A tyrosine in a loop of the target, the DUF4864 domain-containing protein from Chthoniobacter, marks one end of the binding site. It lies beside a helical methionine, and the starting design, a 65-residue minibinder, rests a tryptophan against both. The rest of the site spreads over neighboring helices, loops and strands.

Target sequence: MKTRALLVLMLLVSSVTWSWGADDLKPSDVRIKDALRAVVDAQLNAFRRDDYAGAYVFSDTEFRHQCPLDRFERMVRIGYPAIAHSTSARCGLAFDNGDEATVNVRVFSDGREPVDYQYTLRRDGEIWRITGVTLLKDQTTEV

Starting binder: EEEEEESEDDAWYSPEEREEFLELGKKLLKALREFRARIAASGGSSSSAAEEYEAQWMSALSRFQ

Co-folded model of the target and the binder:
Amino acid sequence: MKTRALLVLMLLVSSVTWSWGADDLKPSDVRIKDALRAVVDAQLNAFRRDDYAGAYVFSDTEFRHQCPLDRFERMVRIGYPAIAHSTSARCGLAFDNGDEATVNVRVFSDGREPVDYQYTLRRDGEIWRITGVTLLKDQTTEV
Amino acid sequence: EEEEEESEDDAWYSPEEREEFLELGKKLLKALREFRARIAASGGSSSSAAEEYEAQWMSALSRFQ
Repeated sequence: MKTRALLVLMLLVSSVTWSWGADDLKPSDVRIKDALRAVVDAQLNAFRRDDYAGAYVFSDTEFRHQCPLDRFERMVRIGYPAIAHSTSARCGLAFDNGDEATVNVRVFSDGREPVDYQYTLRRDGEIWRITGVTLLKDQTTEV
Repeated sequence: EEEEEESEDDAWYSPEEREEFLELGKKLLKALREFRARIAASGGSSSSAAEEYEAQWMSALSRFQ
């Protein structure tokens, strides 16, 4: 009687820790870095051509189910002007756990100092899709 | 061997900055994972989910104050 109750409790605890080791991020190898860079560059190129529908495809599938294209466009134009009006970008430091990734991206735009972001991505089959963009530091001079 | 893993893009950050970006990355991925779990638990049909997802993307701007 007592022994069987303990087994049930252990099964519930162990299932929580298996699938998603965000704490187990490792520096990404060249193949993954190149794949992440390709996705980021493709989305930035689409914004530069004013092709928000094309840029939207590089975003995470779950994000696109929740955020329609017109909201996505406003979010980028209003919230990420350096990204919306980028002239170039450089991708650098990257980490992944095989399913999720981050990559640091320095974005250049006309008339502004470069802006550093950390992009988050999630693997969707054989491709990576962007799940978020977080401002790392503002290069704007303060008073 | 270790030096060849360092790209020129990685060289623009100090070791301390690289540690900070690793920890930030862990926090962001965890937050996104938890957010997706909440969306899945709601059946993915909540109209407020779009606003919450947008807020995750806009987190840096919402702190400009």

All structures here are modelled, and every effect on binding comes from calculation rather than experiment. Each variant is built on the best design so far, called the template, and compared with it. Changes are always made in the binder.

What does L24M + L29D do? Both leucines lie in the binder's second helix, L24 against target Q118 and L29 among target L25, E100, T102 and T120.

Prediction: The variant ranks far lower and is dropped. The model cannot place it reliably, so its contacts are unknown. Aspartate would put a negative charge near target E100 and remove a hydrophobic side chain, a plausible cause, though L24M may contribute.

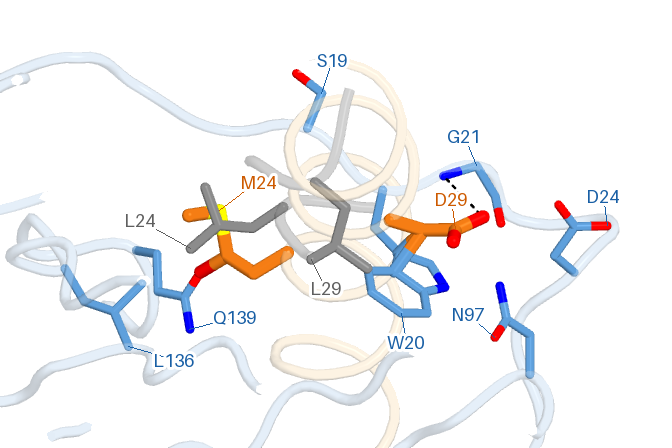
L24M + L29D with target residues including W20, G21 and L136, showing old side chains in gray, new ones in orange and the target's residues in blue. Each close-up shows one of several predicted models, with close polar atoms joined by dashes; some don't hold up in repeat predictions, and the text doesn't count them.

How does L32K + Y53A + L61P fare? L32, in the second helix, touches target T120, and Y53, in the third, lies against target F63 and Q66. L61, in the tail, has no lasting partner.

Prediction: It ranks higher and becomes the template. K32 reaches target T131 as well as T120, A53 still meets F63 and Q66, and P61 stays free. Binder W57 gains contact with target S59 and F72. Lysine's long stem and polar tip may suit the threonines, and alanine may let the helix settle closer, but no change is tested alone.

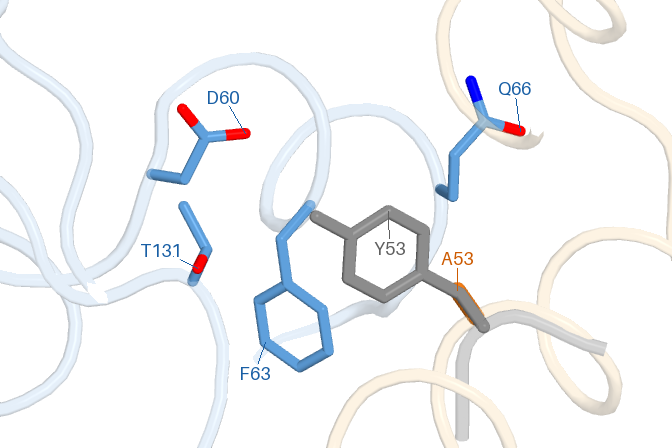
Y53A beside target F63, Q66 and T131.

What follows from K32A + S45G + A53P? K32 lies across target T120 and T131, loop residue S45 grazes target H65 and Q66, and A53 meets target F63 and Q66.

Prediction: The set is predicted to be harmful, and the pose shifts. A32 only brushes T131, while G45 and P53 hold no steady contact. Alanine is probably too short to span the threonines, and proline, which lacks a backbone NH, may distort the third helix.

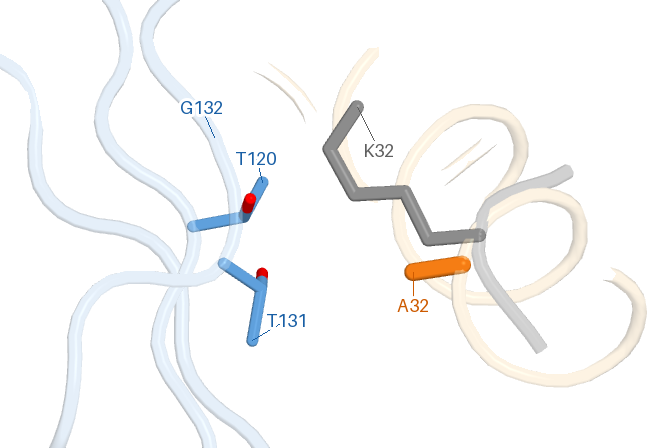
K32A beside target T120, T131 and G132.

What about E5G + S7L + D9S + F21M? Near the binder's N-terminus, E5 is free, S7 skims target R90, and D9 touches target G92 and pairs with K33. F21, in the second helix, covers target L93 and L136, with a backbone hydrogen bond to Q118.

Prediction: These changes are predicted to be harmless, but with no gain the template stays. G5 and S9 have no partners, and L7 grazes target K33. M21 keeps the phenylalanine's contacts and adds target N104. Flexible, hydrophobic methionine seems an adequate stand-in, and the D9 salt bridge looks dispensable.

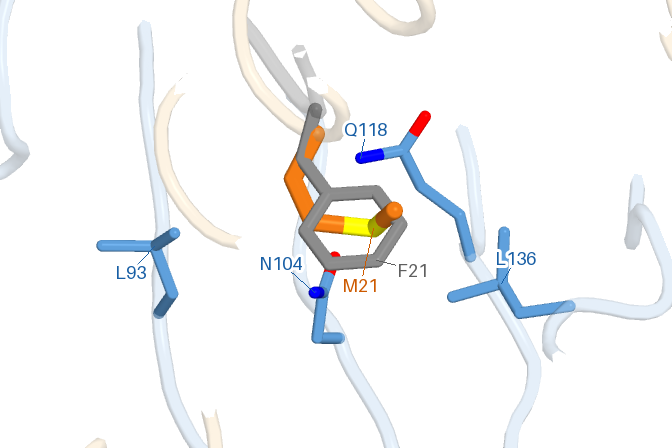
F21M among target L93, N104, Q118 and L136.

Where does Y13F + M58E rank? Y13, in the loop after the first helix, touches target N104 and hydrogen-bonds to D116. M58, in the third helix, rests on target M75 and Y80.

Prediction: Lower than the template. F13 has no hydroxyl for that bond and lies against target L93. E58 keeps the methionine's neighbors, but a carboxylate against these largely nonpolar side chains probably pays for shedding water. Either change could be responsible.

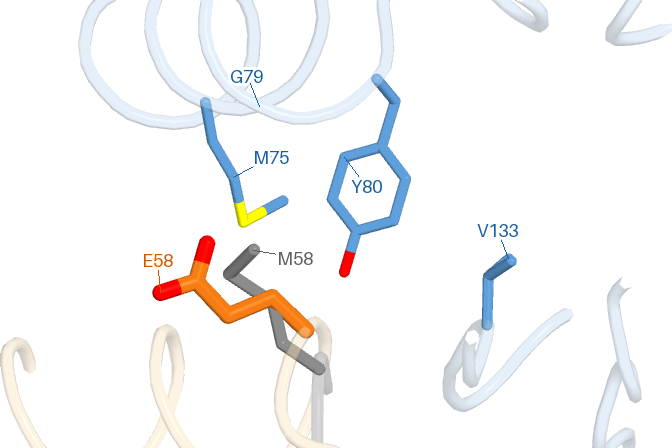
M58E near target M75, G79, Y80 and V133.

What is the effect of R36L + A50I + E54N + M58Q? R36, in the second helix, touches target E62 and R122 and pairs with E100. In the third helix, A50 meets target R71, E54 pairs with R71 and touches M75, and M58 covers M75 and Y80.

Prediction: The variant ranks lower. L36 retains only target E62, and I50 meets Q66 instead of R71. N54 and Q58 scarcely reach M75 and Y80, respectively. Losing salt bridges along with the methionine's hydrophobic packing is a likely cost.

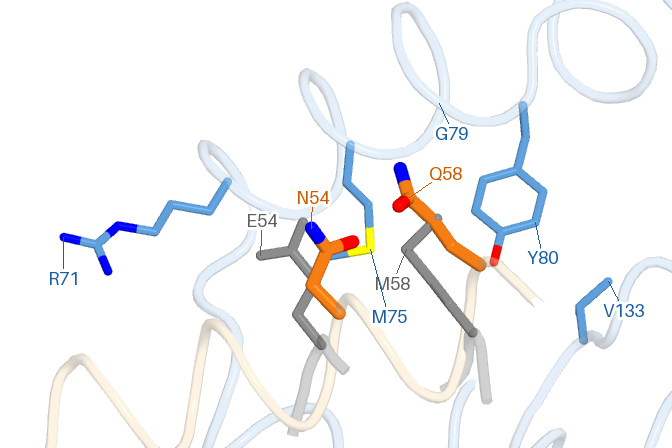
E54N + M58Q with target R71, M75 and Y80.

How does F21Q + L29R + K32Q + A50G compare? F21 covers target L93 and L136, L29 sits in the patch around target L25 and T102, K32 spans target T120 and T131, and A50 touches target R71.

Prediction: It ranks far lower, despite new polar contacts. Q21 hydrogen-bonds to target N104, and Q32 to both threonines. R29 pairs with target E100 and bonds to the backbone of A22 and D23. However, Q21 leaves L93, R29 leaves T102 and T120, and G50 keeps only glancing contacts. Hydrogen bonds that replace bonds to water may not repay the lost packing.

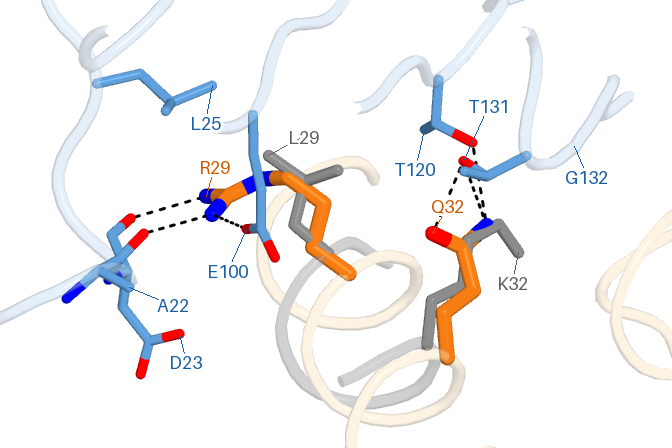
L29R + K32Q with target D23, L25, E100, T120 and T131.

What comes of D9T + R18G + R33Q + E54D? D9 pairs with target K33, and E54 with target R71. In the second helix, R18 leans on target L93, and R33 forms salt bridges with target D23 and E100.

Prediction: Together they are predicted to be harmful. T9 just reaches target R90, G18 hardly meets L93, and Q33 keeps only a hydrogen bond to E100. D54 preserves both the R71 salt bridge and contact with target M75. The lost arginines are therefore the likelier cause, and glycine may also loosen the helix.

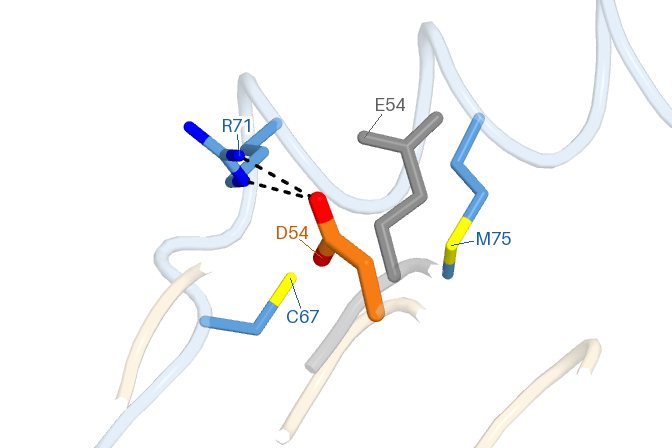
E54D near target C67, R71 and M75.

What does S7N + E8S do? S7, just before the first helix, grazes target R90, and E8, within that helix, has no stable contact.

Prediction: The ranking is essentially unchanged, and the template stays. Neither new residue engages the target, as might be expected of polar swaps at the interface's edge.

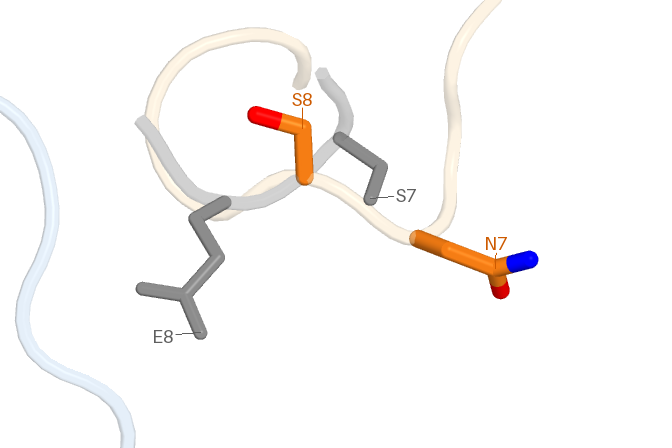
S7N + E8S, with the old binder laid onto the new pose and no target residue near enough to draw.

How does W12E + S45N + W57Y + S59I fare? W12, in the first helix, lies on target R90 and R106, and S45 skims target H65 and Q66. W57 fills a pocket that includes target F63, F72, M75, Y80 and I130, with a backbone hydrogen bond to V133. Binder S59, in the tail, has a backbone-mediated bond to target T134.

Prediction: The set is predicted to be helpful and becomes the template. E12 forms a salt bridge with target R106, while N45 is free. Y57 keeps most of the pocket contacts and hydrogen-bonds to target S59. I59 lies against target T134 and pairs backbone to backbone with V133 and L135. Isoleucine favors extended backbones and may help the tail join this strand, though the charge pairing and tyrosine hydroxyl could matter as much.

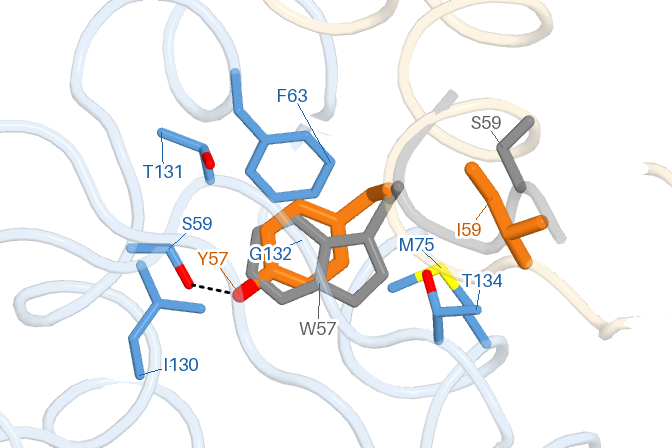
W57Y + S59I with target S59, F63, M75, I130 and T134.

What happens with E12F + A53I + I59H? E12 pairs with target R106, A53 touches target F63, and I59 runs along target V133 to L135.

Prediction: This variant ranks lower. F12 rests on target R90 with no salt bridge, I53 touches F63 and Q66, and H59 keeps the isoleucine's contacts. The missing charge is one plausible cause, and a branched side chain crowding position 53 is another.

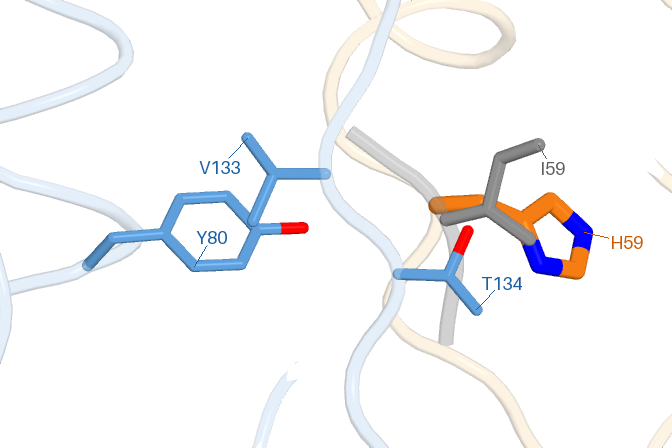
I59H beside target Y80, V133 and T134.

And Y13R + N45R + A49I? In this template Y13 lies on target L93, N45 is free, and A49, in the third helix, grazes target Q66.

Prediction: The combination is predicted to be harmful. I49 makes fuller contact with Q66, and R45 finds no partner. R13 still touches L93 but brings its positive charge near target R106, so repulsion may contribute. Binder D9 also loses its salt bridge.

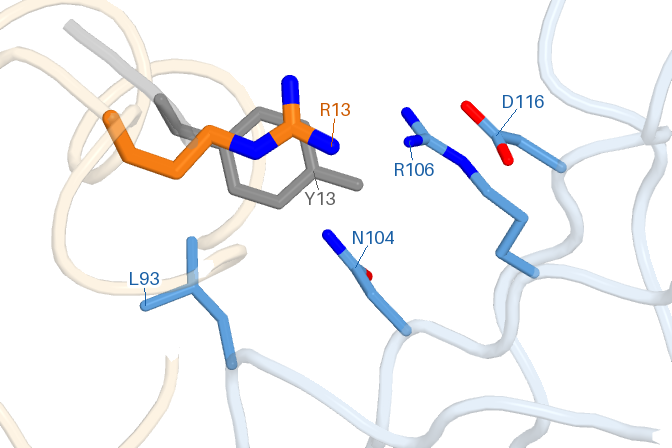
Y13R among target L93, N104, R106 and D116.

Where does L22I + A49K + Y57L land? L22, in the second helix, touches target L25 and F95. A49 skims target Q66, and Y57 occupies the pocket between target F63, M75 and I130.

Prediction: It ranks much lower. I22 keeps only F95, and K49 still just grazes Q66. L57 retains target F63, M75 and G132 but loses the other pocket contacts and the hydrogen bonds to target S59 and V133. Binder I59 also loses its bond to target L135. Leucine probably underfills a pocket that accepts tryptophan or tyrosine, although L22I may share the blame.

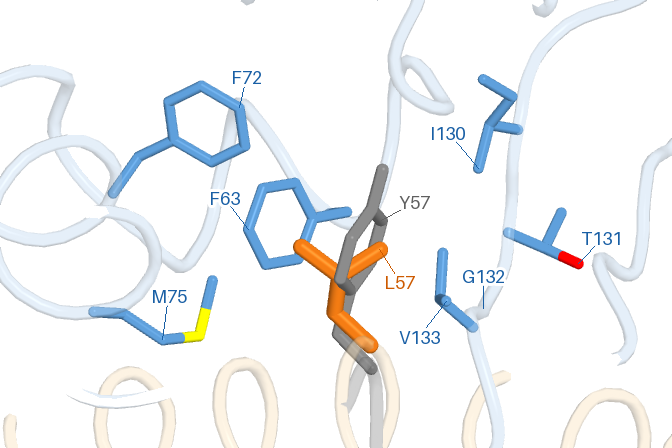
Y57L amid target F63, F72, M75, I130 and V133.

What does L29M + E51V bring? L29 nestles among target L25, E100, T102 and T120, while E51, in the third helix, brushes target R71.

Prediction: A lower ranking. V51 still only brushes R71, and binder A50 loses contact with that arginine. M29 keeps L25 and E100 and touches target A101, but leaves both threonines. Leucine's branched shape may matter here beyond its hydrophobicity, though removing a negative charge near R71 could also hurt.

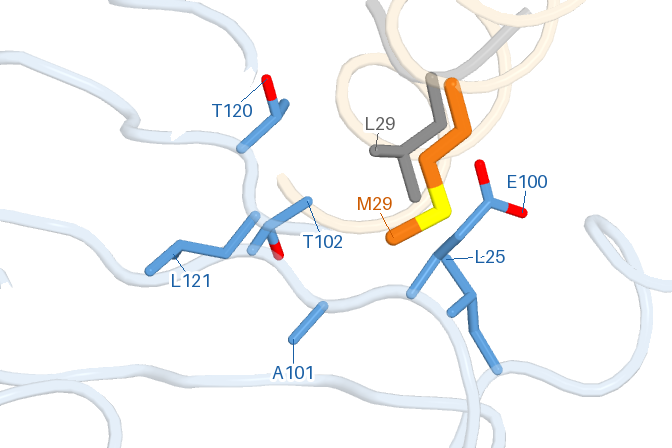
L29M with target L25, E100, T102 and T120.

How does D10E + F64L compare? Neither D10, in the first helix, nor F64, in the tail, has a lasting contact with the target.

Prediction: The pair is predicted to be harmless, with no gain to carry forward. E10 stays free and L64 just reaches target T134. Both changes conserve the chemistry of positions that seem to contribute little.

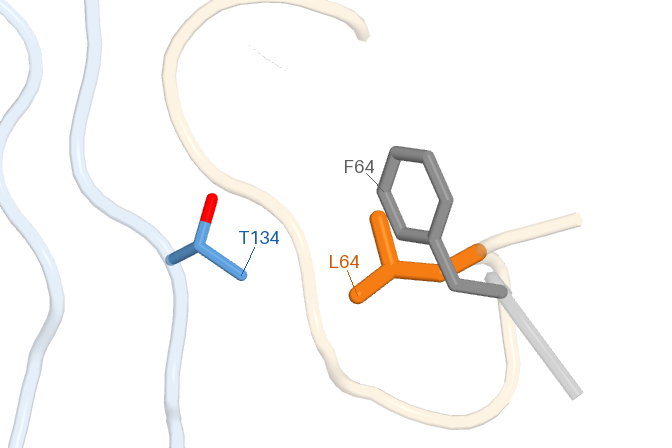
F64L near target T134.

What follows from F21H + K26L + F35H + Q65R? In the second helix, F21 covers target L93 and L136, K26 touches target D23 and L25, and F35 grazes target Q66. Terminal Q65 is free.

Prediction: The variant ranks lower. H21 hydrogen-bonds to target N104 but leaves both leucines, L26 keeps only L25, and H35 and R65 have no steady partners. As with glutamine, a polar residue at 21 may be a poor trade for hydrophobic cover, though the changes are not separated.

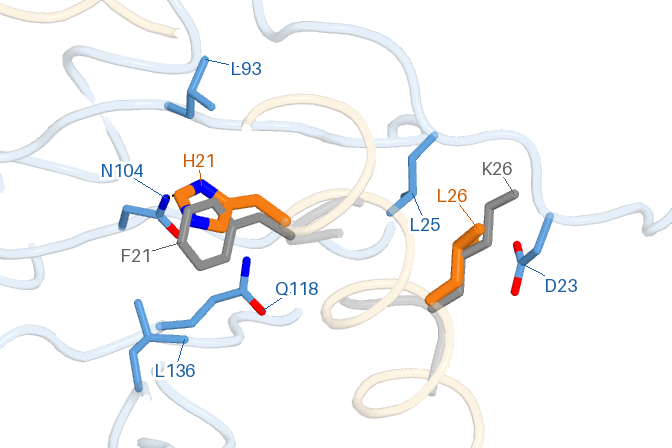
F21H + K26L with target D23, L25, L93, N104 and L136.

What is the effect of E51H + Q56Y? Both sites are in the third helix, where E51 skims target R71 and Q56 skims target F63 and T131.

Prediction: It ranks about level with the template, which is kept. H51 and Y56 only graze R71 and T131, respectively, and binder I59 trades its bond to target V133 for one to T134. The charge at 51 appears unnecessary, which points toward L29M as the more costly change in L29M + E51V.

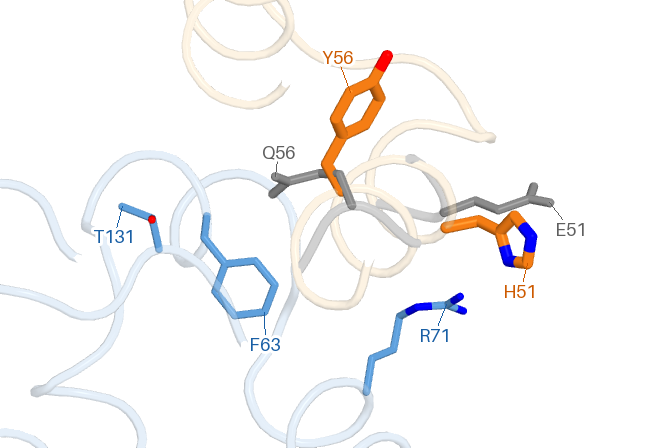
E51H + Q56Y near target F63, R71 and T131.

How does E20R + Q56V fare? E20, in the second helix, has no steady partner, and Q56 lightly touches target F63 and T131.

Prediction: It ranks higher and becomes the template. Neither new side chain holds a contact, so direct interactions do not explain the gain. Elsewhere, binder Y13 hydrogen-bonds to target N104, K32 regains target T120, and the N45 backbone bonds to target Q66, while Y57 loses contact with target S59 and F72. The effect may be indirect.

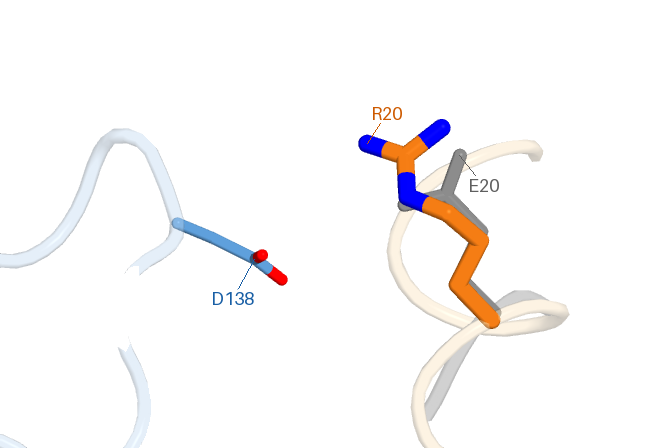
E20R near target D138.

What comes of F21L + R33H + E54W? F21 covers target L93 and L136, R33 pairs with target E100, and E54 pairs with target R71 while touching M75.

Prediction: The set is predicted to be very harmful. L21 keeps L136 and meets target N104 but loses L93, and H33 has a hydrogen bond to E100 in place of the salt bridge. W54 gives up R71 to lie against target F63, F72, M75 and Y80. This added packing apparently cannot offset the lost charge pairs, and it may crowd binder Y57.

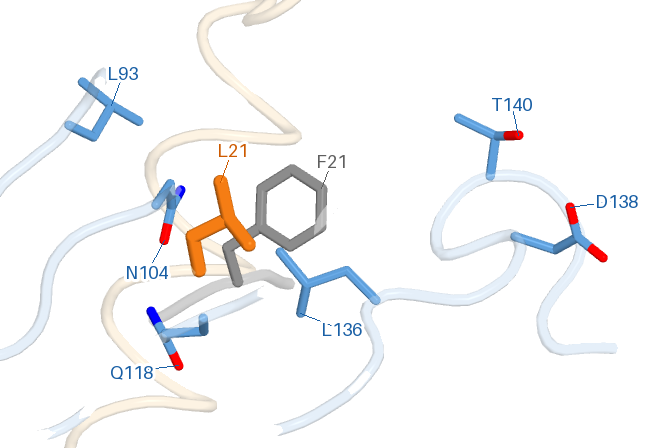
F21L with target L93, N104, Q118 and L136.

The best design overall is the template that E20R + Q56V produced, carrying W12E + E20R + L32K + S45N + Y53A + Q56V + W57Y + S59I + L61P. It ranks far higher than the start, and its interface is predicted with confidence.

Final binder: EEEEEESEDDAEYSPEERERFLELGKKLLKAKREFRARIAASGGNSSSAAEEAEAVYMIAPSRFQ

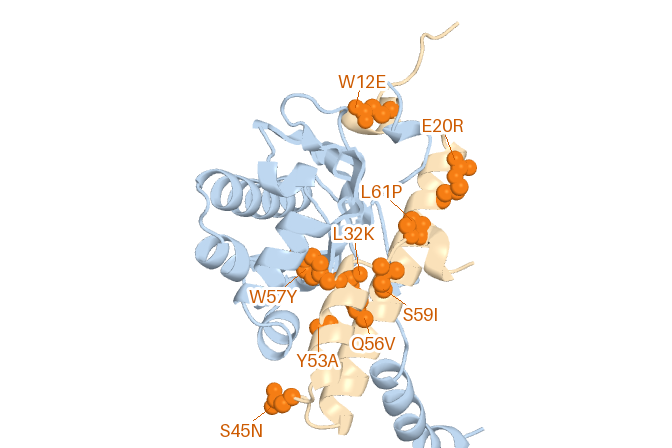
The whole final complex, with the target in pale blue, the binder in pale orange and side chains that differ from the start as orange spheres.

What does this target want from a binder? Since changes came in groups, the preferences at single positions remain inferences. On the third helix, the predictions favor a large aromatic residue at 57 for the pocket around target F63, M75 and I130. Beside it they favor alanine at 53, methionine at 58 against target M75 and Y80, and an acidic residue at 54 facing target R71. The tail does well with isoleucine at 59 along the strand around target T134.

On the second helix, they favor phenylalanine or methionine at 21 over target L93 and L136, leucine at 22 against target L25 and F95, and leucine at 29 against target L25, T102 and T120. Lysine at 32 spans target T120 and T131, and arginines at 33 and 36 pair with target E100. Nearer the N-terminus, glutamate at 12 suits target R90 and R106, with tyrosine at 13 beside target L93 and N104.

The predictions disfavor polar replacements at 21, 29 and 58, leucine at 57, proline at 53, a positive charge at 13, and loss of the salt bridges to target E100 and R71. Peripheral positions such as 7, 8, 10 and 64 appear to leave room for variation.